A helical minibinder against a bacterial YchJ-like protein

The target is a YchJ-like middle NTF2-like domain-containing protein: MSSLPPKICPCQPNSAQARRYVDCCQPIHADITRAERPEQLMRARYSAFCLSLADFLIDSWDPAHCPARADLEGAGPQWLALEILDSGQDADTGMVRFHATFFEQGKFQQLQELSRFHHDGHHWRYVDGDAEWHTLTPGRNSLCPCGSGKKIKRCCTA

The starting design is a 92-residue minibinder: MSEEEEERERALRVIEEMLRYIEEFVARNENSEESQEEFINELQRKARRGDPDLRRQYAILAWMYFTGSLSFQEFIEELTVALEKLREELQQ

Backbone model:
Amino acid sequence: MSSLPPKICPCQPNSAQARRYVDCCQPIHADITRAERPEQLMRARYSAFCLSLADFLIDSWDPAHCPARADLEGAGPQWLALEILDSGQDADTGMVRFHATFFEQGKFQQLQELSRFHHDGHHWRYVDGDAEWHTLTPGRNSLCPCGSGKKIKRCCTA
Amino acid sequence: MSEEEEERERALRVIEEMLRYIEEFVARNENSEESQEEFINELQRKARRGDPDLRRQYAILAWMYFTGSLSFQEFIEELTVALEKLREELQQ
Repeated sequence: MSSLPPKICPCQPNSAQARRYVDCCQPIHADITRAERPEQLMRARYSAFCLSLADFLIDSWDPAHCPARADLEGAGPQWLALEILDSGQDADTGMVRFHATFFEQGKFQQLQELSRFHHDGHHWRYVDGDAEWHTLTPGRNSLCPCGSGKKIKRCCTA
Repeated sequence: MSEEEEERERALRVIEEMLRYIEEFVARNENSEESQEEFINELQRKARRGDPDLRRQYAILAWMYFTGSLSFQEFIEELTVALEKLREELQQ
């Protein structure tokens, strides 16, 4: 049985203002040229990782840097939150700085990356990035890194 | 020396530096999550100075480690193999 698409877009915060998937990343997943800015492509790529959309990930990657399809298929970690800190573009190049938080092997992990993008004349593509990986060790009474506003002991680790 | 040969030399130096750094870390036999995290992030910083093939291989393996597809030991082994292969290709 295949999973159903989410109602709330995976790239959105855990809040009442979160956009629906059909109004956020789904149009870009259906037509990659609708990503008009690097930030939009980054959100669509994050959502594609959450939804295991290998075809979209490959289409969104610079061909010289794209991993093998087998490396993009299969279950990924439990993605929890995306935070875009900065983004910009100059002609056909772009950048996005973001933090992506996930839960794996009983730990909160955060990818912090400055990603580079290039517009190939048809659509934006991810090239590569300067990534750092961090294990988060928040206390049980701290707010959950997923952004729900709940304490950790009553959220992802419950 | 041509621009292409200079780029090849720089790429080889990065690979050799990373292989030495791996050997030194393994010899220290440290197992804390903090030491492993810093080791991996330092390897990333070194890899940034490499050619596109090195940067791609490192990114894939680090992704697989942090997202749970590889153990730390498997990450070290796979990265060592990838670095040796890239060195061999550059030395022709």

The binder's second helix follows a target strand bearing D130, E132 and W133. Its third helix meets target D128, H65, P67 and P77 and the aromatic residues F49, W79 and W133. Nothing was tested experimentally; all structures and effects on binding are model predictions. Each variant is compared with the reference, the best design so far, and substitutions are always in the binder.

With K46I/R48G, predicted binding is greatly reduced. Binder K46 has no lasting target contact, whereas R48 forms a salt bridge with target D130. The variant cannot be placed reliably. Glycine removes that side chain and may also loosen the helix, although K46I could contribute.

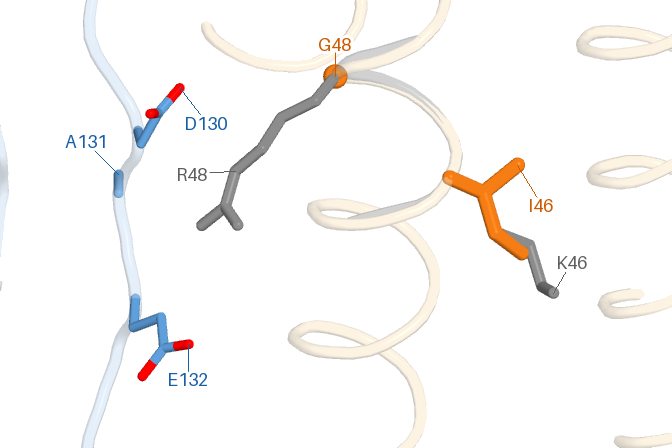
R48G and K46I near target D130, A131 and E132, laid onto the earlier pose, with old side chains gray, new ones orange and target residues blue. Throughout, dashed lines are the polar contacts of just the one model drawn; some don't hold up in repeat predictions, and the text doesn't count them.

M64K has a positive predicted effect. The methionine has no steady partner, but the lysine lies against target D71 and forms a salt bridge. Pairing this acid with a flexible cation plausibly explains the gain. The variant becomes the reference.

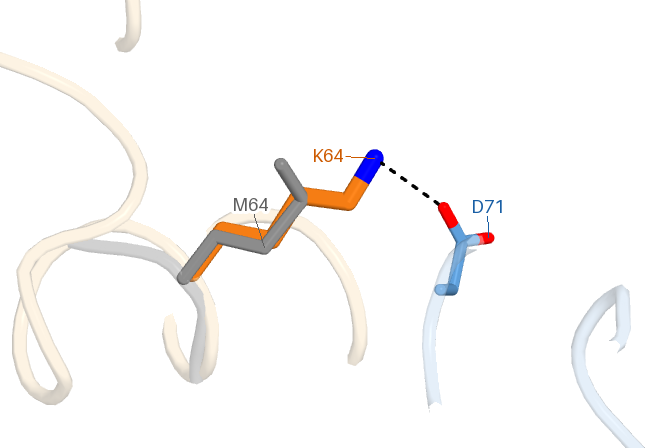
M64K beside target D71.

I60V improves predicted binding and is retained. Isoleucine contacts target P67, while valine, though smaller, contacts both P67 and D71. Binder Q44 and P52 also gain contacts, with target A131 and H65 respectively, suggesting that less bulk lets the helices settle closer.

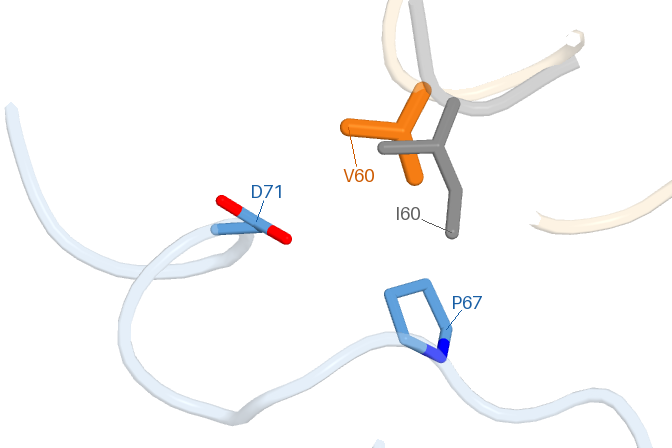
I60V with target P67 and D71.

Q44W/R56N/W63I is much less likely to bind, by the model, and is discarded. In the reference, Q44 touches target A131, R56 touches H65, and W63 rests among F49, W79 and W133. The variant has no dependable pose. Crowding at position 44 or disturbed packing along the third helix could be responsible.

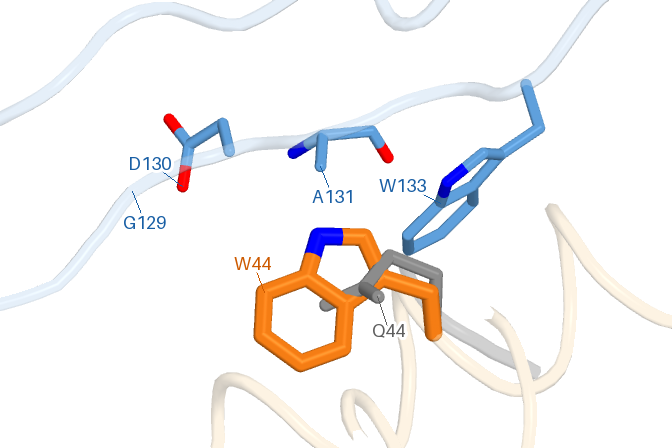
Q44W near target G129, D130, A131 and W133.

R55K/A59W is expected to help, and both substitutions carry forward. Lysine preserves the arginine's salt bridge to target D128. Where alanine had no steady contact, tryptophan reaches target F49, W61, P67 and L72. Filling this hydrophobic patch is the likelier source of the gain, though neither substitution is tried alone.

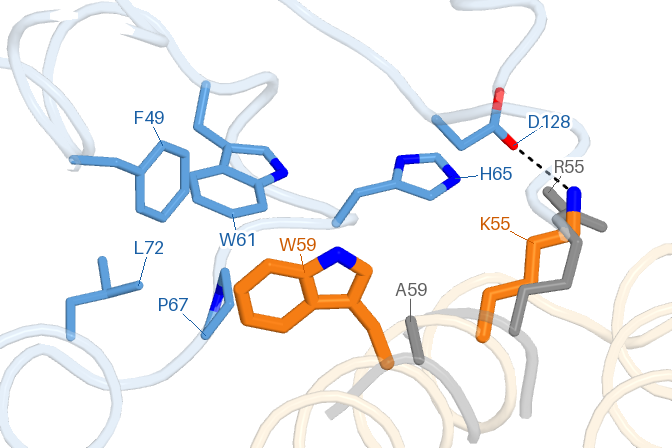
A59W and R55K with target F49, W61, H65, P67, L72 and D128.

For R56Y/F66L/G68Y, the predicted effect is strongly negative. In the reference, R56 runs along target H65, C66 and P67 and hydrogen-bonds to the A64 backbone. Binder F66 contacts target W133, and G68 grazes target E104 and Q105. The new rings may be hard to accommodate, but without a trustworthy pose the cause remains open.

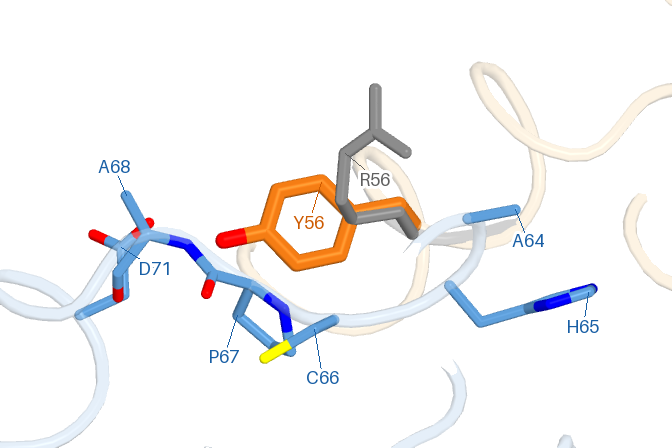
R56Y laid onto the earlier pose, near target A64 through A68 and D71.

K55E/Y65N/F66Q leaves predicted binding essentially unchanged and is not adopted. Glutamate gives up the salt bridge and sits near the like charge of target D128, but hydrogen-bonds to target H65. Binder R48 now pairs with D128, perhaps compensating. Asparagine loses the tyrosine's faint contact with target Q105, and glutamine still meets W133, so that contact needs no ring.

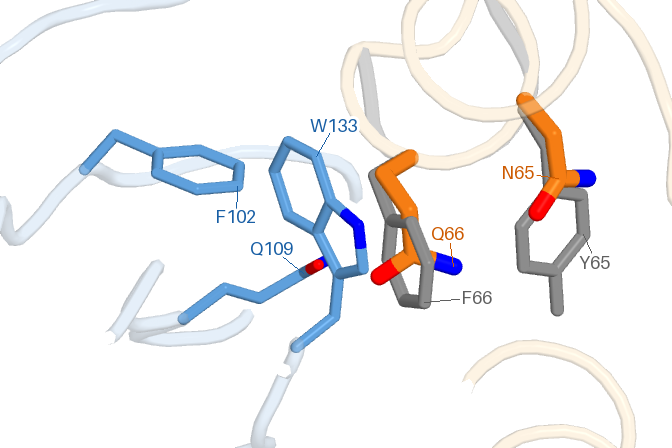
F66Q and Y65N with target F102, Q109 and W133.

E33F/N41H/R48L also has a roughly neutral predicted effect, so the reference stands. Salt bridges to target K107 and D130 give way to packing against the same residues, and histidine loses N41's hydrogen bond to the target W133 backbone. The pose shifts: binder E37 releases target H134 and T135, while Q44 takes over bonding to W133. This exchange may offset the losses.

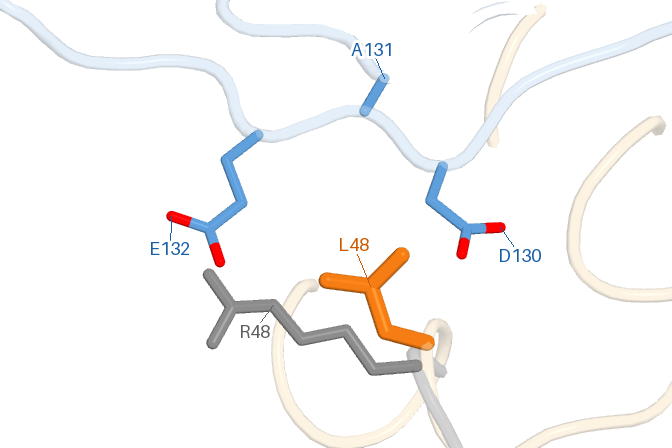
R48L near target D130, A131 and E132, with the old binder laid onto the new pose.

P52A makes no appreciable difference to predicted binding and is set aside. Alanine touches target A64 and H65 just as proline does, suggesting that a small side chain suffices. Elsewhere, binder W63 loses contact with target W133 at no evident cost.

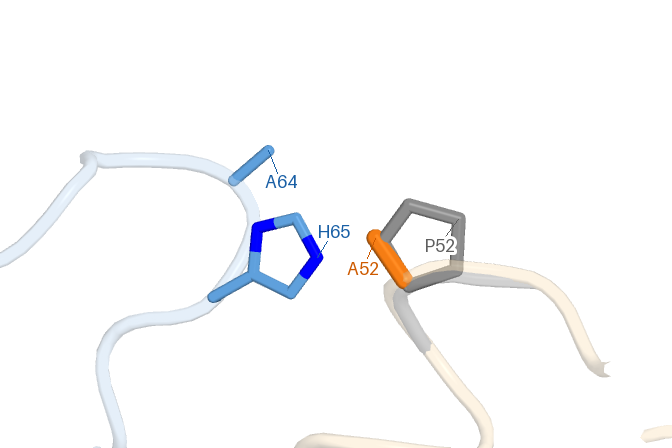
P52A beside target A64 and H65.

With R48K/R56S/W63L, predicted binding is about the same, and the reference is kept. Lysine maintains the bridge to target D130. Serine trades the arginine's broad contact for a hydrogen bond to the target H65 backbone. Leucine holds target W79 and W133 but loses F49 and P77. New hydrogen bonds, from binder Q44 to target W133 and binder W59 to target E113, may balance the reduced packing.

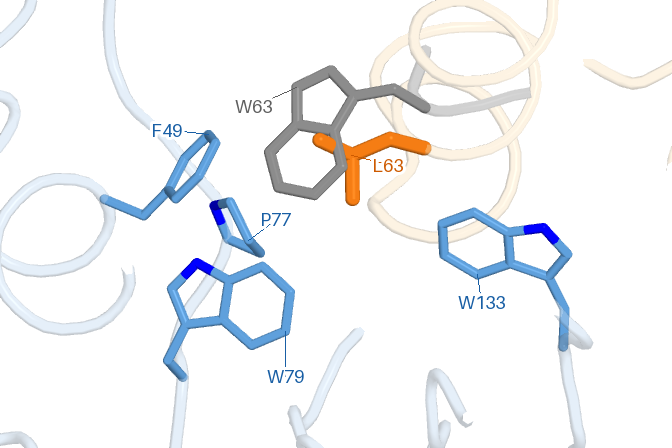
W63L with target F49, P77, W79 and W133.

F66M is neutral by the model and is not taken up. Methionine keeps the contact with target W133 and adds F102, while binder W63 loses W133. A flexible nonpolar chain apparently serves about as well as the ring.

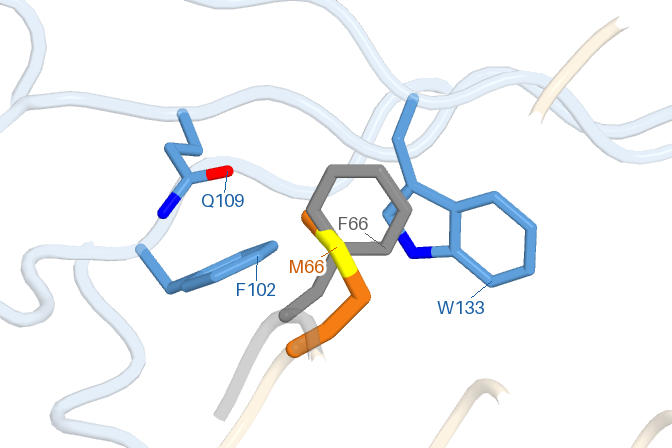
F66M with target F102, Q109 and W133.

N41D/R48N leaves predicted binding much as it is, and the reference stays. Aspartate hydrogen-bonds to target H134 in place of W133. The asparagine at 48 cannot form a salt bridge, but still touches target D130 and bonds to the A131 backbone. Again binder Q44 picks up the W133 backbone as E37 releases H134 and T135, suggesting that this strand accepts alternative polar arrangements.

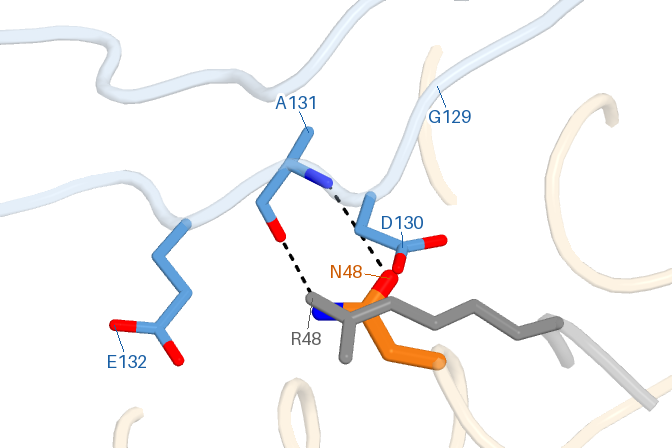
R48N near target G129, D130, A131 and E132.

I40V/W63Y/S69Q is more likely to bind, by the model, and becomes the reference. Position 40 has no steady target contact before or after. Tyrosine keeps target F49 but gives up the tryptophan's contacts with P77, W79 and W133, and glutamine only brushes target A75, where serine had no partner. These contacts do not explain the gain.

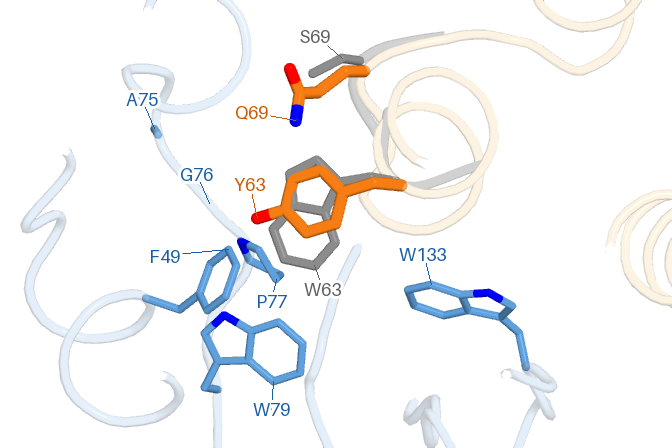
W63Y and S69Q with target F49, A75, G76, P77, W79 and W133.

R45H/V60K/F66I is expected to hurt severely and is dropped. In the reference, R45 pairs with target E132, V60 fits against target P67 and D71, and F66 touches target W133 while its backbone bonds to Q109. No reliable pose emerges. A lost salt bridge, a long charged chain in a snug site, or β-branching in the helix could each contribute.

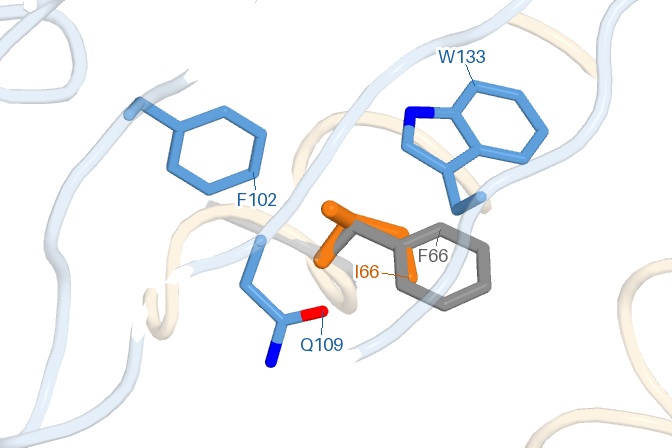
F66I near target F102, Q109 and W133.

The predicted effect of E37I/P52A/F66M is positive, and all three are kept. Isoleucine exchanges the glutamate's contacts with target H134 and T135 for nonpolar contact with W133. Alanine preserves the contacts with target A64 and H65, and methionine stays on W133, though the backbone bond to Q109 is gone. P52A and F66M were each neutral in an earlier reference, which points to E37I without isolating it.

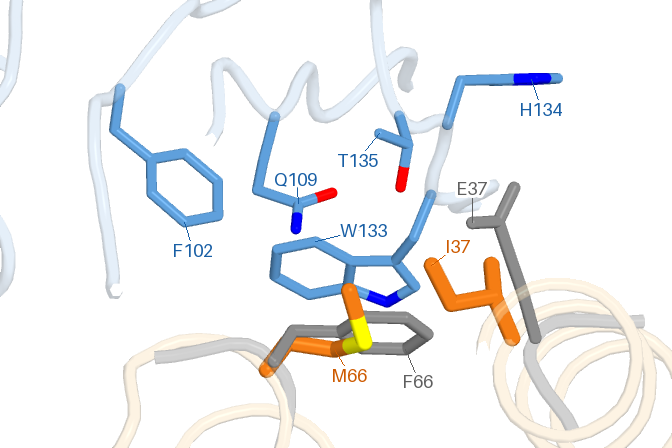
F66M and E37I with target F102, Q109, W133, H134 and T135.

This variant is the best overall, with a confidently modelled interface and predicted binding greatly improved over the start: MSEEEEERERALRVIEEMLRYIEEFVARNENSEESQIEFVNELQRKARRGDADLKRQYWVLAYKYMTGQLSFQEFIEELTVALEKLREELQQ

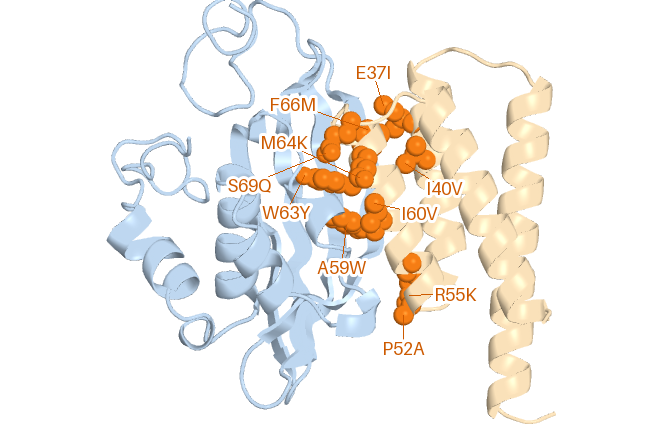
The final complex, with the target pale blue, the binder pale orange and side chains that differ from the start as orange spheres.

The predictions favor a hydrophobic center with complementary charges around it. The best-supported choices are lysine at binder position 64, facing target D71, and compact valine at 60, against target P67. They are followed by a large aromatic at 59, filling the patch formed by target F49, W61, P67 and L72. The best design also sets Y63 against target F49, T67 against target P77 and F102, and nonpolar I37 and M66 against target W133.

Around this center, binder R45, R48 and K55 meet target E132, D130 and D128, binder E33 meets target K107, and R56 lies along target H65 to P67. Either N41 or Q44 can bond to the target W133 backbone. The salt bridges from 33, 48 and 55 appear replaceable when other contacts compensate, and position 52 accepts proline or alanine.

The predictions argue against combinations that put glycine at 48, bulky rings at 44, 56 or 68, or lysine at 60 with the loss of R45. Each occurs only alongside other substitutions, so these are cautions rather than individual verdicts.